# Side-chain changes in a minibinder against D-ribose pyranase

The target was D-ribose pyranase from Bacillus cereus.

Target sequence: MKKHGVLNSEIAAVLASLGHTDTIVIADCGLPIPDGVKRIDLAVEIGKPSFLDVLQVVADDMAIEKVTLAEEVINNNAEVNKEIELKLIEPAFEYVSHEQFKEHTKKAKAIIRTGEATPYANVILHAGVIF

Starting binder: MSEDEREVARLVRELRRILDSLPPEAQELARRVIHRYELYREGRVSESAEDMRRKAEVVKRFAERLRNQ

The two are predicted to dock like this:
């Protein structure tokens, strides 16, 4: 049994395969997932798992150099935005329009869908290096 | 000097001033941001002034939240 780190086998496999600057997405339950992008669907029901719980687990096991969010989150889901900023204090932040956000997800190595039902609770995580 | 550069310097100066009075969780976070700011000032990291300002504001907001609990 794994002693620590991500237990979900699909997430663990994606994280282990990331190269520098590759991206993954953690999404609320409503984000459209583009054709051809790997879908890791964790949603059990509305609200479960939460976006922030999944973010914490992934961030603890991934080198992250930059974070991209939809700028709409700032005013429409300030609580989630503030918690993202706190959990990911070290990476650089980029805010783009929600339309640009959706365009950027087309290049993601995977999109992890949560049960989160609050608006704009989505993040693109850009892989860094440990060296 | 840009507005962000002035504001981050002000925020970090404040964090240094109150560091020992912060709750332990906020102290650890503040030390990390202060250290990052020192590297930023030395040109040893690629953060923008806007990113440094955001980090300092996050620590200040977190510390205030813990004191008001």
């Amino acid at each position: 049994m794994k002693k620590h780190g991500v237990l979900n086998s699909e997430i663990a496999a994606v994280l282990a395969s990331l190269g520098h600057t590759d991206t993954i997405v953690i999404a609320d339950c409503g984000l459209p997932i583009p054709d051809g992008v790997k879908r890791i669907d964790l949603a059990v029901e509305i609200g479960k798992p939460s976006f922030l719980d999944v973010l914490q687990v992934v961030a603890d096991d991934m080198a992250i150099e930059k974070v991209t969010l939809a700028e709409e989150v700032i005013n429409n889901n300030a609580e989630v935005n503030k918690e993202i900023e706190l959990k990911l204090i070290e990476p650089a932040f980029e805010y783009v329009s929600h339309e640009q956000f959706k365009e950027h997800t087309k290049k993601a190595k995977a999109i992890i869908r949560t049960g989160e039902a609050t608006p704009y609770a989505n993040v693109i995580l850009h892989a860094g290096v440990i060296f | 000097m840009s507005e962000d550069e002035r504001e981050v310097a002000r925020l970090v100066r404040e964090l240094r001033r109150i560091l020992d009075s912060l709750p332990p969780e906020a102290q650890e976070l503040a030390r990390r941001v202060i250290h990052r700011y020192e590297l930023y000032r030395e040109g040893r990291v690629s953060e923008s002034a806007e990113d440094m300002r955001r980090k300092a504001e996050v620590v200040k907001r977190f510390a205030e939240r813990l004191r008001n609990q």

All structures and binding outcomes described here were predicted by computer rather than measured.

## Helix 3 and the target's helix, loop and strand

The first design changed R to E at position 61 of the starting binder, the initial baseline, and was a poorer predicted binder. On helix 3, R61 had formed a salt bridge with target E85 and rested against target K82, whereas E61 only grazed K82. Replacing the partner of E85 with another acid was a likely cause, although contacts elsewhere also rearranged.

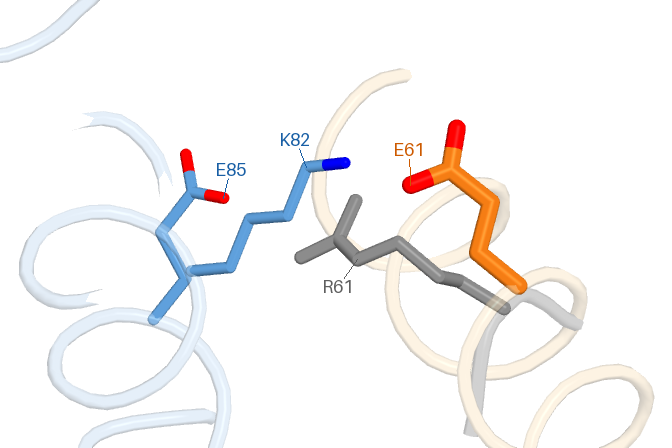
R to E at position 61, with the old side chain in gray, the new one in orange and target K82 and E85 in blue. Only one of the repeated predictions is pictured each time, with dashes for its possible hydrogen bonds; a bond that most other predictions lack is treated as absent in the text.

Changing D to I at position 51 was expected to reduce affinity sharply. D51, also on helix 3, had touched target A92 and hydrogen-bonded to the backbone of target F93. An isoleucine side chain cannot form such a bond, which may be why the binder could no longer be placed reliably.

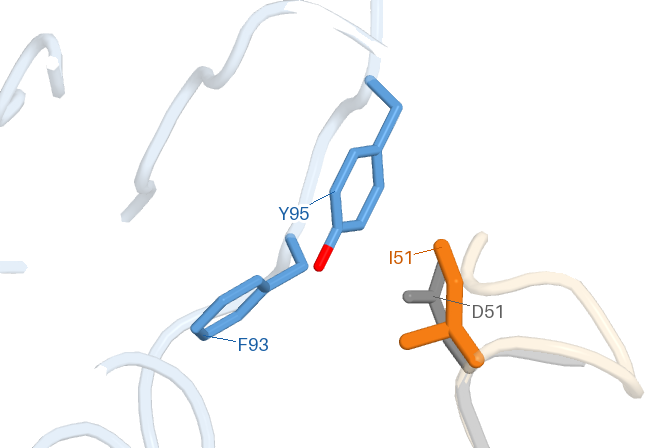
D to I at position 51 with target F93 and Y95, the old binder overlaid on the new pose.

With R to Q at position 54, the design was a much poorer predicted binder. R54 had lain against target E85 and F93 and hydrogen-bonded to the backbone of target P91. No dependable pose emerged with glutamine, perhaps because the shorter, neutral side chain could not span those residues.

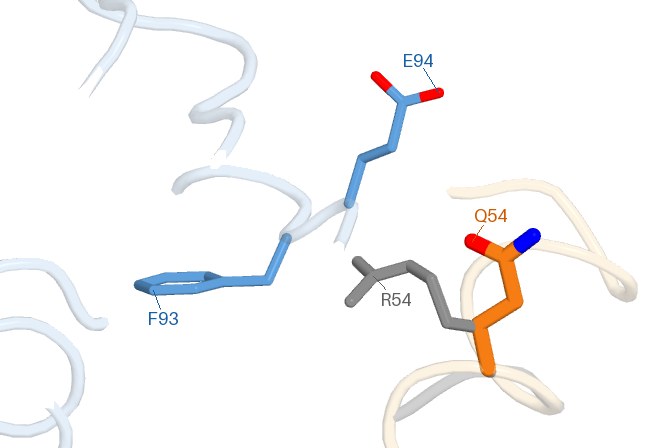
R to Q at position 54 with target F93 and E94, the old binder overlaid on the new pose.

R to Y at position 65 was expected to hurt badly. Binder R65 had formed a salt bridge with target E83, which uncharged tyrosine could not replace. That loss or the bulky ring may explain why the docking became uncertain.

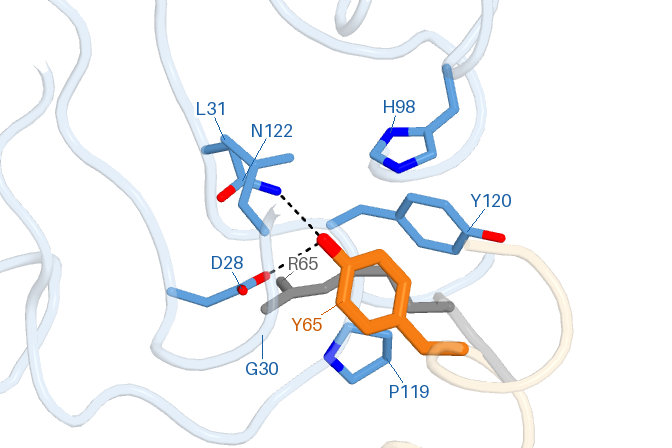
R to Y at position 65, overlaid in the new pose, with target residues including D28, H98 and Y120.

The next design combined A to V at position 49, F to K at position 62 and A to V at position 63, and was expected to reduce affinity. Positions 49 and 63 made no lasting target contact before or after. K62 still leaned on target L86, though lysine is probably a poorer partner for leucine than phenylalanine is. The pose shifted, with binder R32 and R36 gaining backbone hydrogen bonds while D51 lost its hold on the target strand.

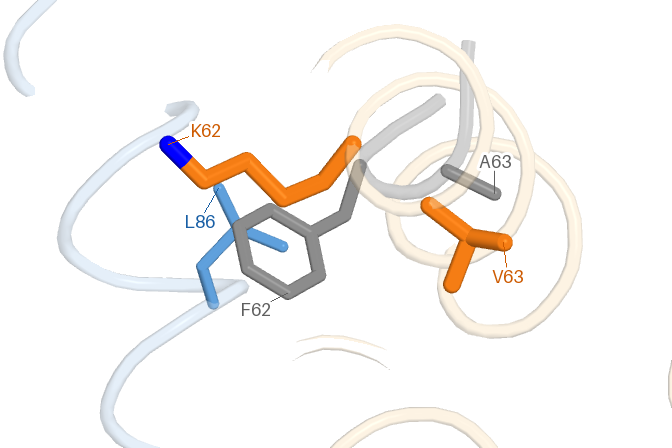
F to K at position 62 and A to V at position 63, with target L86.

K to N at position 55 with R to A at position 67 left predicted affinity about the same, and neither was kept. K55 had packed against target I89 and E90 and hydrogen-bonded to their backbones. N55 instead bonded to the backbone of target F93 in a different pose, which may have compensated. Position 67 had no steady contact in either form.

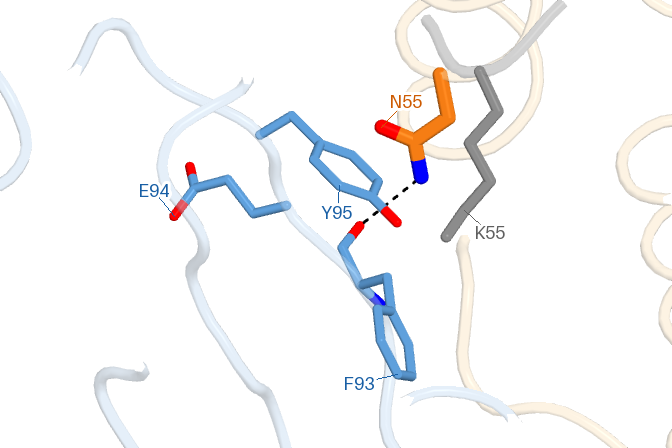
K to N at position 55, overlaid in the new pose, with target F93, E94 and Y95.

A design with A to E at position 9, K to Q at position 55 and F to Y at position 62 was a far poorer predicted binder. Its placement was unreliable. A9, on helix 1, had not engaged the target, so suspicion fell on losing the K55 bonds to the target loop or adding a hydroxyl near target L86, but neither was tested alone.

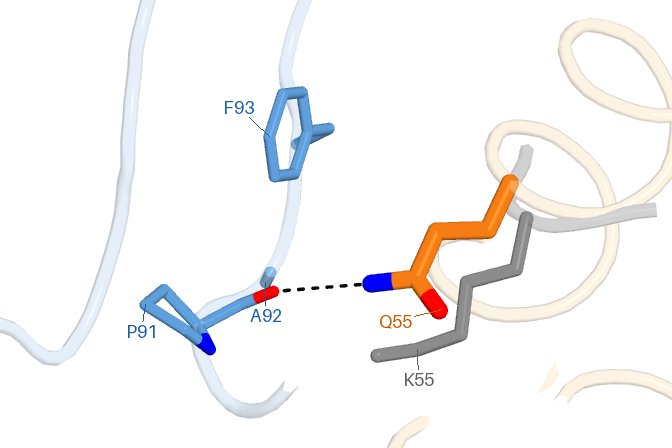
K to Q at position 55, overlaid in the new pose, with target P91, A92 and F93.

Together, M to L at position 52, A to I at position 56 and F to K at position 62 were expected to hurt severely. Only F62 had held a steady target contact, with L86. An earlier K62 design had still docked and this one had no clear pose, so the accompanying changes probably mattered too.

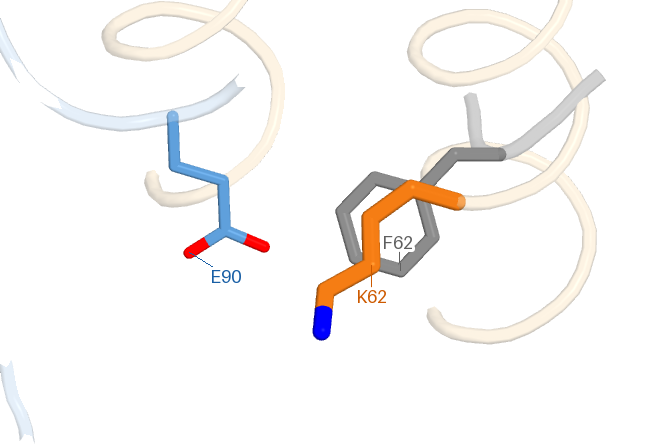
F to K at position 62, overlaid in the new pose, with target E90.

V to H at position 58 was expected to reduce affinity greatly. V58 had nestled among target E85, L86 and I89. Histidine is larger and more polar and probably fitted this largely hydrophobic patch badly, although there was no trustworthy pose to confirm it.

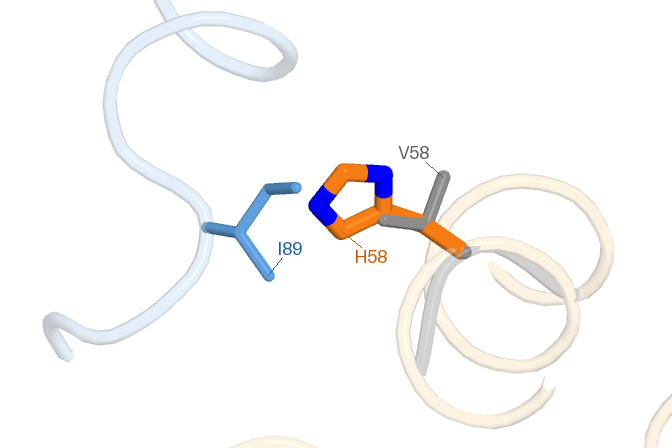
V to H at position 58, overlaid in the new pose, with target I89.

D to Y at position 51 gave a much poorer predicted binder. The hydrogen bond from D51 to target F93 was gone, and no convincing arrangement replaced it. Taken with the isoleucine result, this suggested that the site wanted a compact polar side chain.

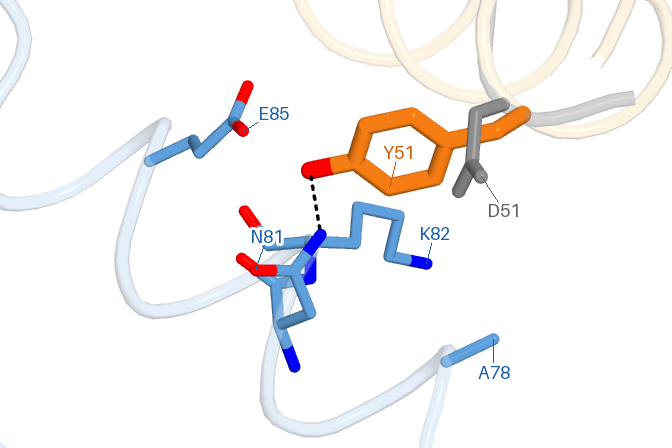
D to Y at position 51, overlaid in the new pose, with target A78, N81, K82 and E85.

Pairing R to E at position 61 with R to Y at position 65 was expected to hurt greatly. Each had been unfavorable alone, and together they removed the salt bridges to target E85 and E83 and left the pose unresolved. The starting binder remained the baseline.

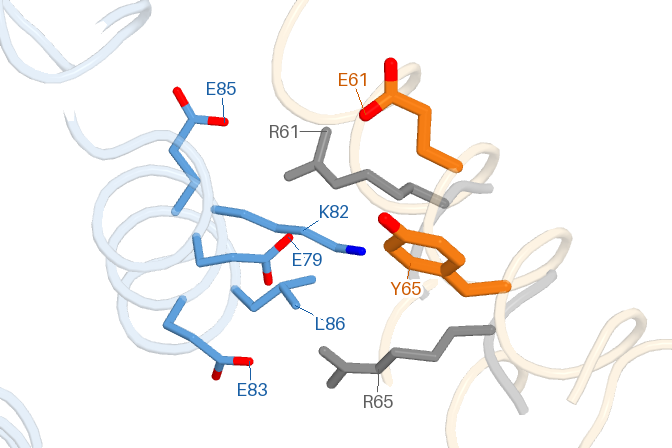
R to E at position 61 and R to Y at position 65, with target E79, K82, E83, E85 and L86.

## Helices 2 and 3 along the target's loop and strand

Another design carried E to A at position 3, Q to R at position 27 and D to N at position 51. It was a far better predicted binder and became the baseline, with all three changes kept. N51 retained the hydrogen bond to the backbone of target F93 and packed against F93 and Y95 instead of A92. As the pose shifted, binder R32 settled against target I89 and binder R36 bonded to the backbone of target E90, while R54 gave up its earlier contacts.

Asparagine is about the size of aspartate but can donate as well as accept hydrogen bonds, which suits an exposed strand backbone. Positions 3 and 27 made no steady target contact, but the contribution of N51 was not separated from theirs.

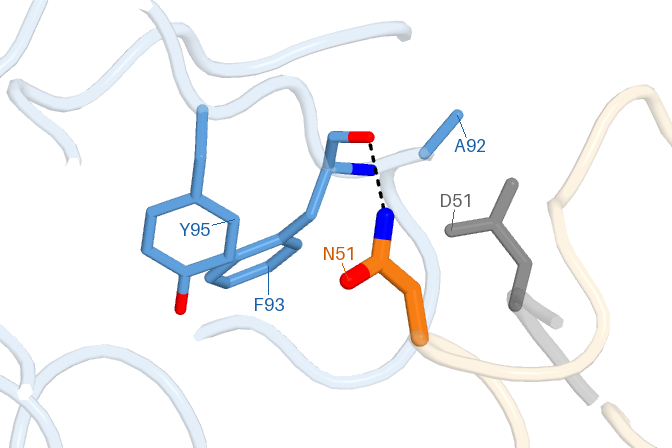
D to N at position 51, with target A92, F93 and Y95.

On this baseline, R to I at position 32, E to W at position 47 and R to I at position 54 were expected to reduce affinity steeply. R32, on helix 2, had packed against target I89 and formed a salt bridge with E90. E47, in a binder loop, had touched target A92 and bonded to the F93 backbone, while R54 only brushed the target. The hydrophobic replacements gave no reliable complex, plausibly because polar contacts were lost.

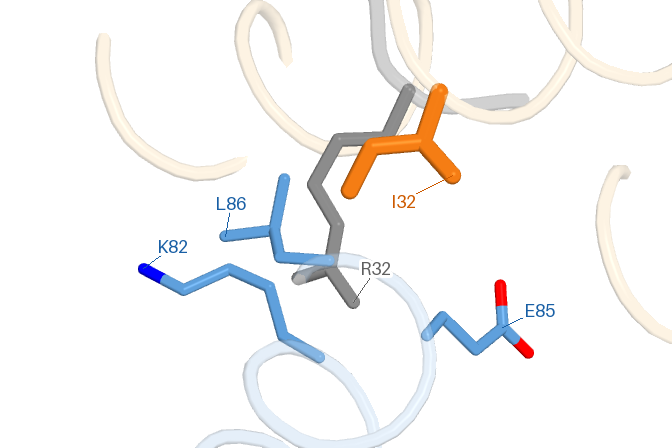
R to I at position 32, overlaid in the new pose, with target K82, E85 and L86.

V to Y at position 33, K to Q at position 55 and A to I at position 63 made a much poorer predicted binder. V33 and K55 had both pressed on target I89, and K55 had also bonded to the backbones of target I89 and P91. A63 had no regular partner. Crowding by tyrosine or loss of the lysine's reach could explain why the pose became doubtful.

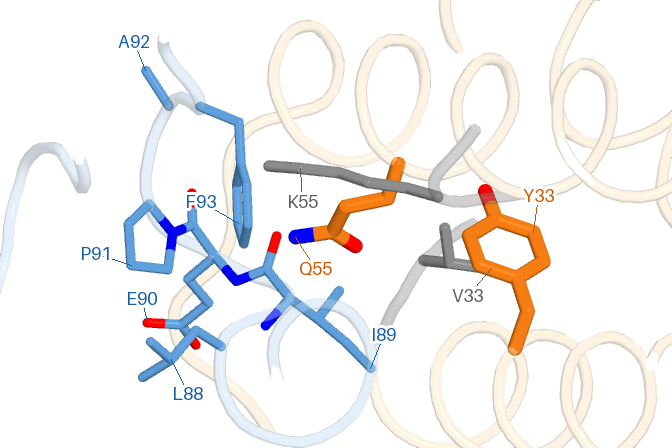
K to Q at position 55 and V to Y at position 33, with target L88 through F93.

L to S at position 29 with R to K at position 54 was expected to hurt heavily. L29 had helped cover target I89, a job for which small, polar serine is ill suited. R54 had only skimmed target I74, E85 and Y95, but without a credible pose neither change could be cleared.

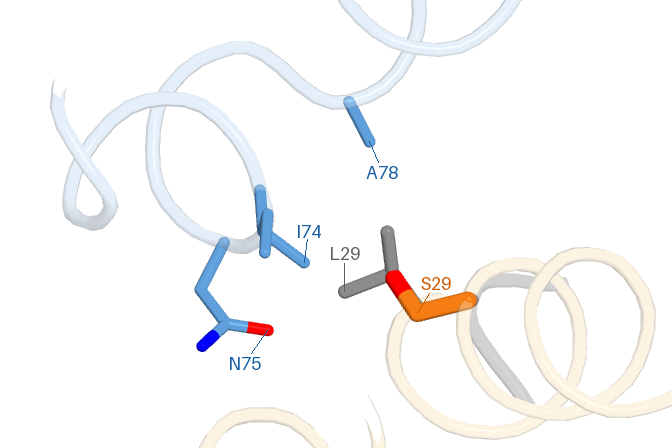
L to S at position 29, overlaid in the new pose, with target I74, N75 and A78.

## The rim of the interface and the binder loop

R to A at position 31 with R to E at position 61 was expected to enhance affinity, and both entered the baseline. Position 31 had no steady target contact either way. R61 had by now lost its original salt bridge to target E85, so replacing it probably cost little, unlike in the first design. E61 formed a salt bridge with target K82, binder R65 no longer sat close to that like charge, and binder V58 gained packing on E85. This suggested that the preferred charge depended on the pose, though A31 may also have contributed.

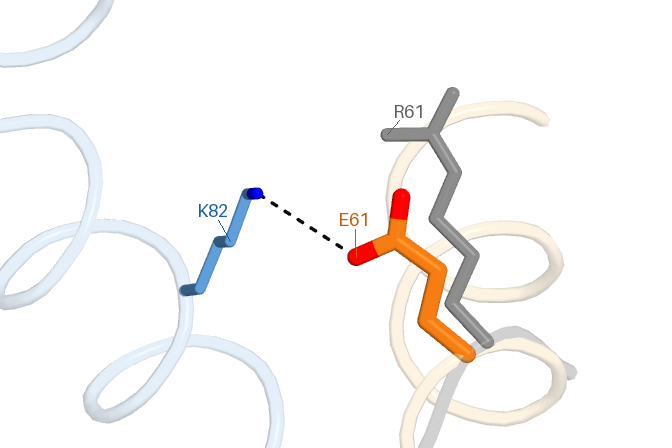
R to E at position 61, with target K82.

V to A at position 45 was expected to help, and it was carried forward. Neither side chain at this loop position made steady contact with the target. Elsewhere, binder R54 picked up packing on target I74, and K55 renewed its packing on target I89. The effect was presumably indirect, and the contacts did not show how it arose.

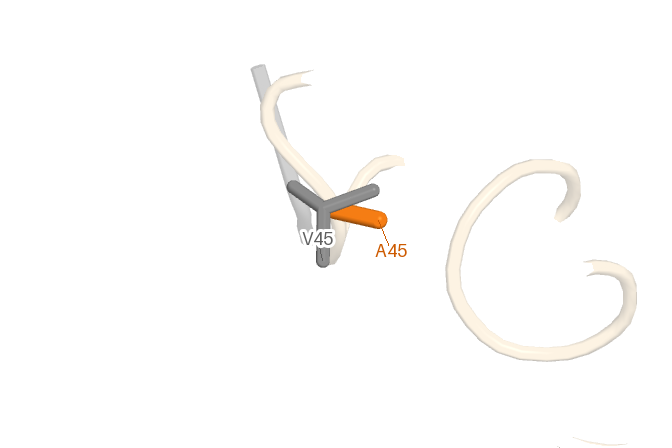
V to A at position 45, with no target residue near enough to draw.

A design with R to Y at position 36, N to V at position 51 and F to I at position 62 was a far poorer predicted binder. It replaced the residues bonding to the backbones of target E90 and F93, along with the ring against target L86. No pose could be trusted, and the blame could not be divided among the changes.

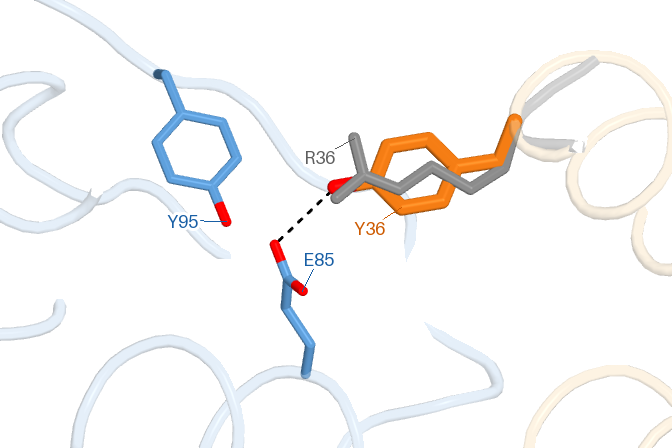
R to Y at position 36, overlaid in the new pose, with target E85 and Y95.

## The whole interface

The best design was the baseline reached with V to A at position 45, a far better predicted binder than the start. It also carried A3, R27, A31, N51 and E61.

Final binder: MSADEREVARLVRELRRILDSLPPEARELAARVIHRYELYREGRASESAENMRRKAEVVKEFAERLRNQ

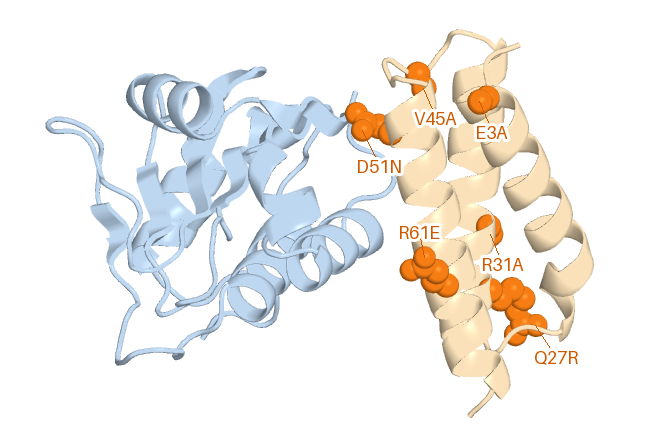
The final complex, with the target in pale blue, the binder in pale orange and side chains that differ from the start as orange spheres.

The predictions favored hydrophobic cover for target L86 and I89, supplied by binder L29, V33, V58 and F62. Around that patch they favored hydrogen bonds to the target backbone, from R36 to E90, from K55 to I89 and P91, and from E47 and a compact, polar N51 to F93. Complementary charges completed the interface, with binder R32 facing target E90 and binder E61 facing target K82.

They disfavored hydrophobic or bulky residues at position 51 and histidine at position 58. Designs that put polar or charged groups at positions 29, 33 or 62 also fared poorly, though always alongside other changes. Replacing R54, R61 or R65 was expected to hurt while those arginines held polar contacts, and an acid at position 61 was favored only after the pose had shifted and the original salt bridge was gone.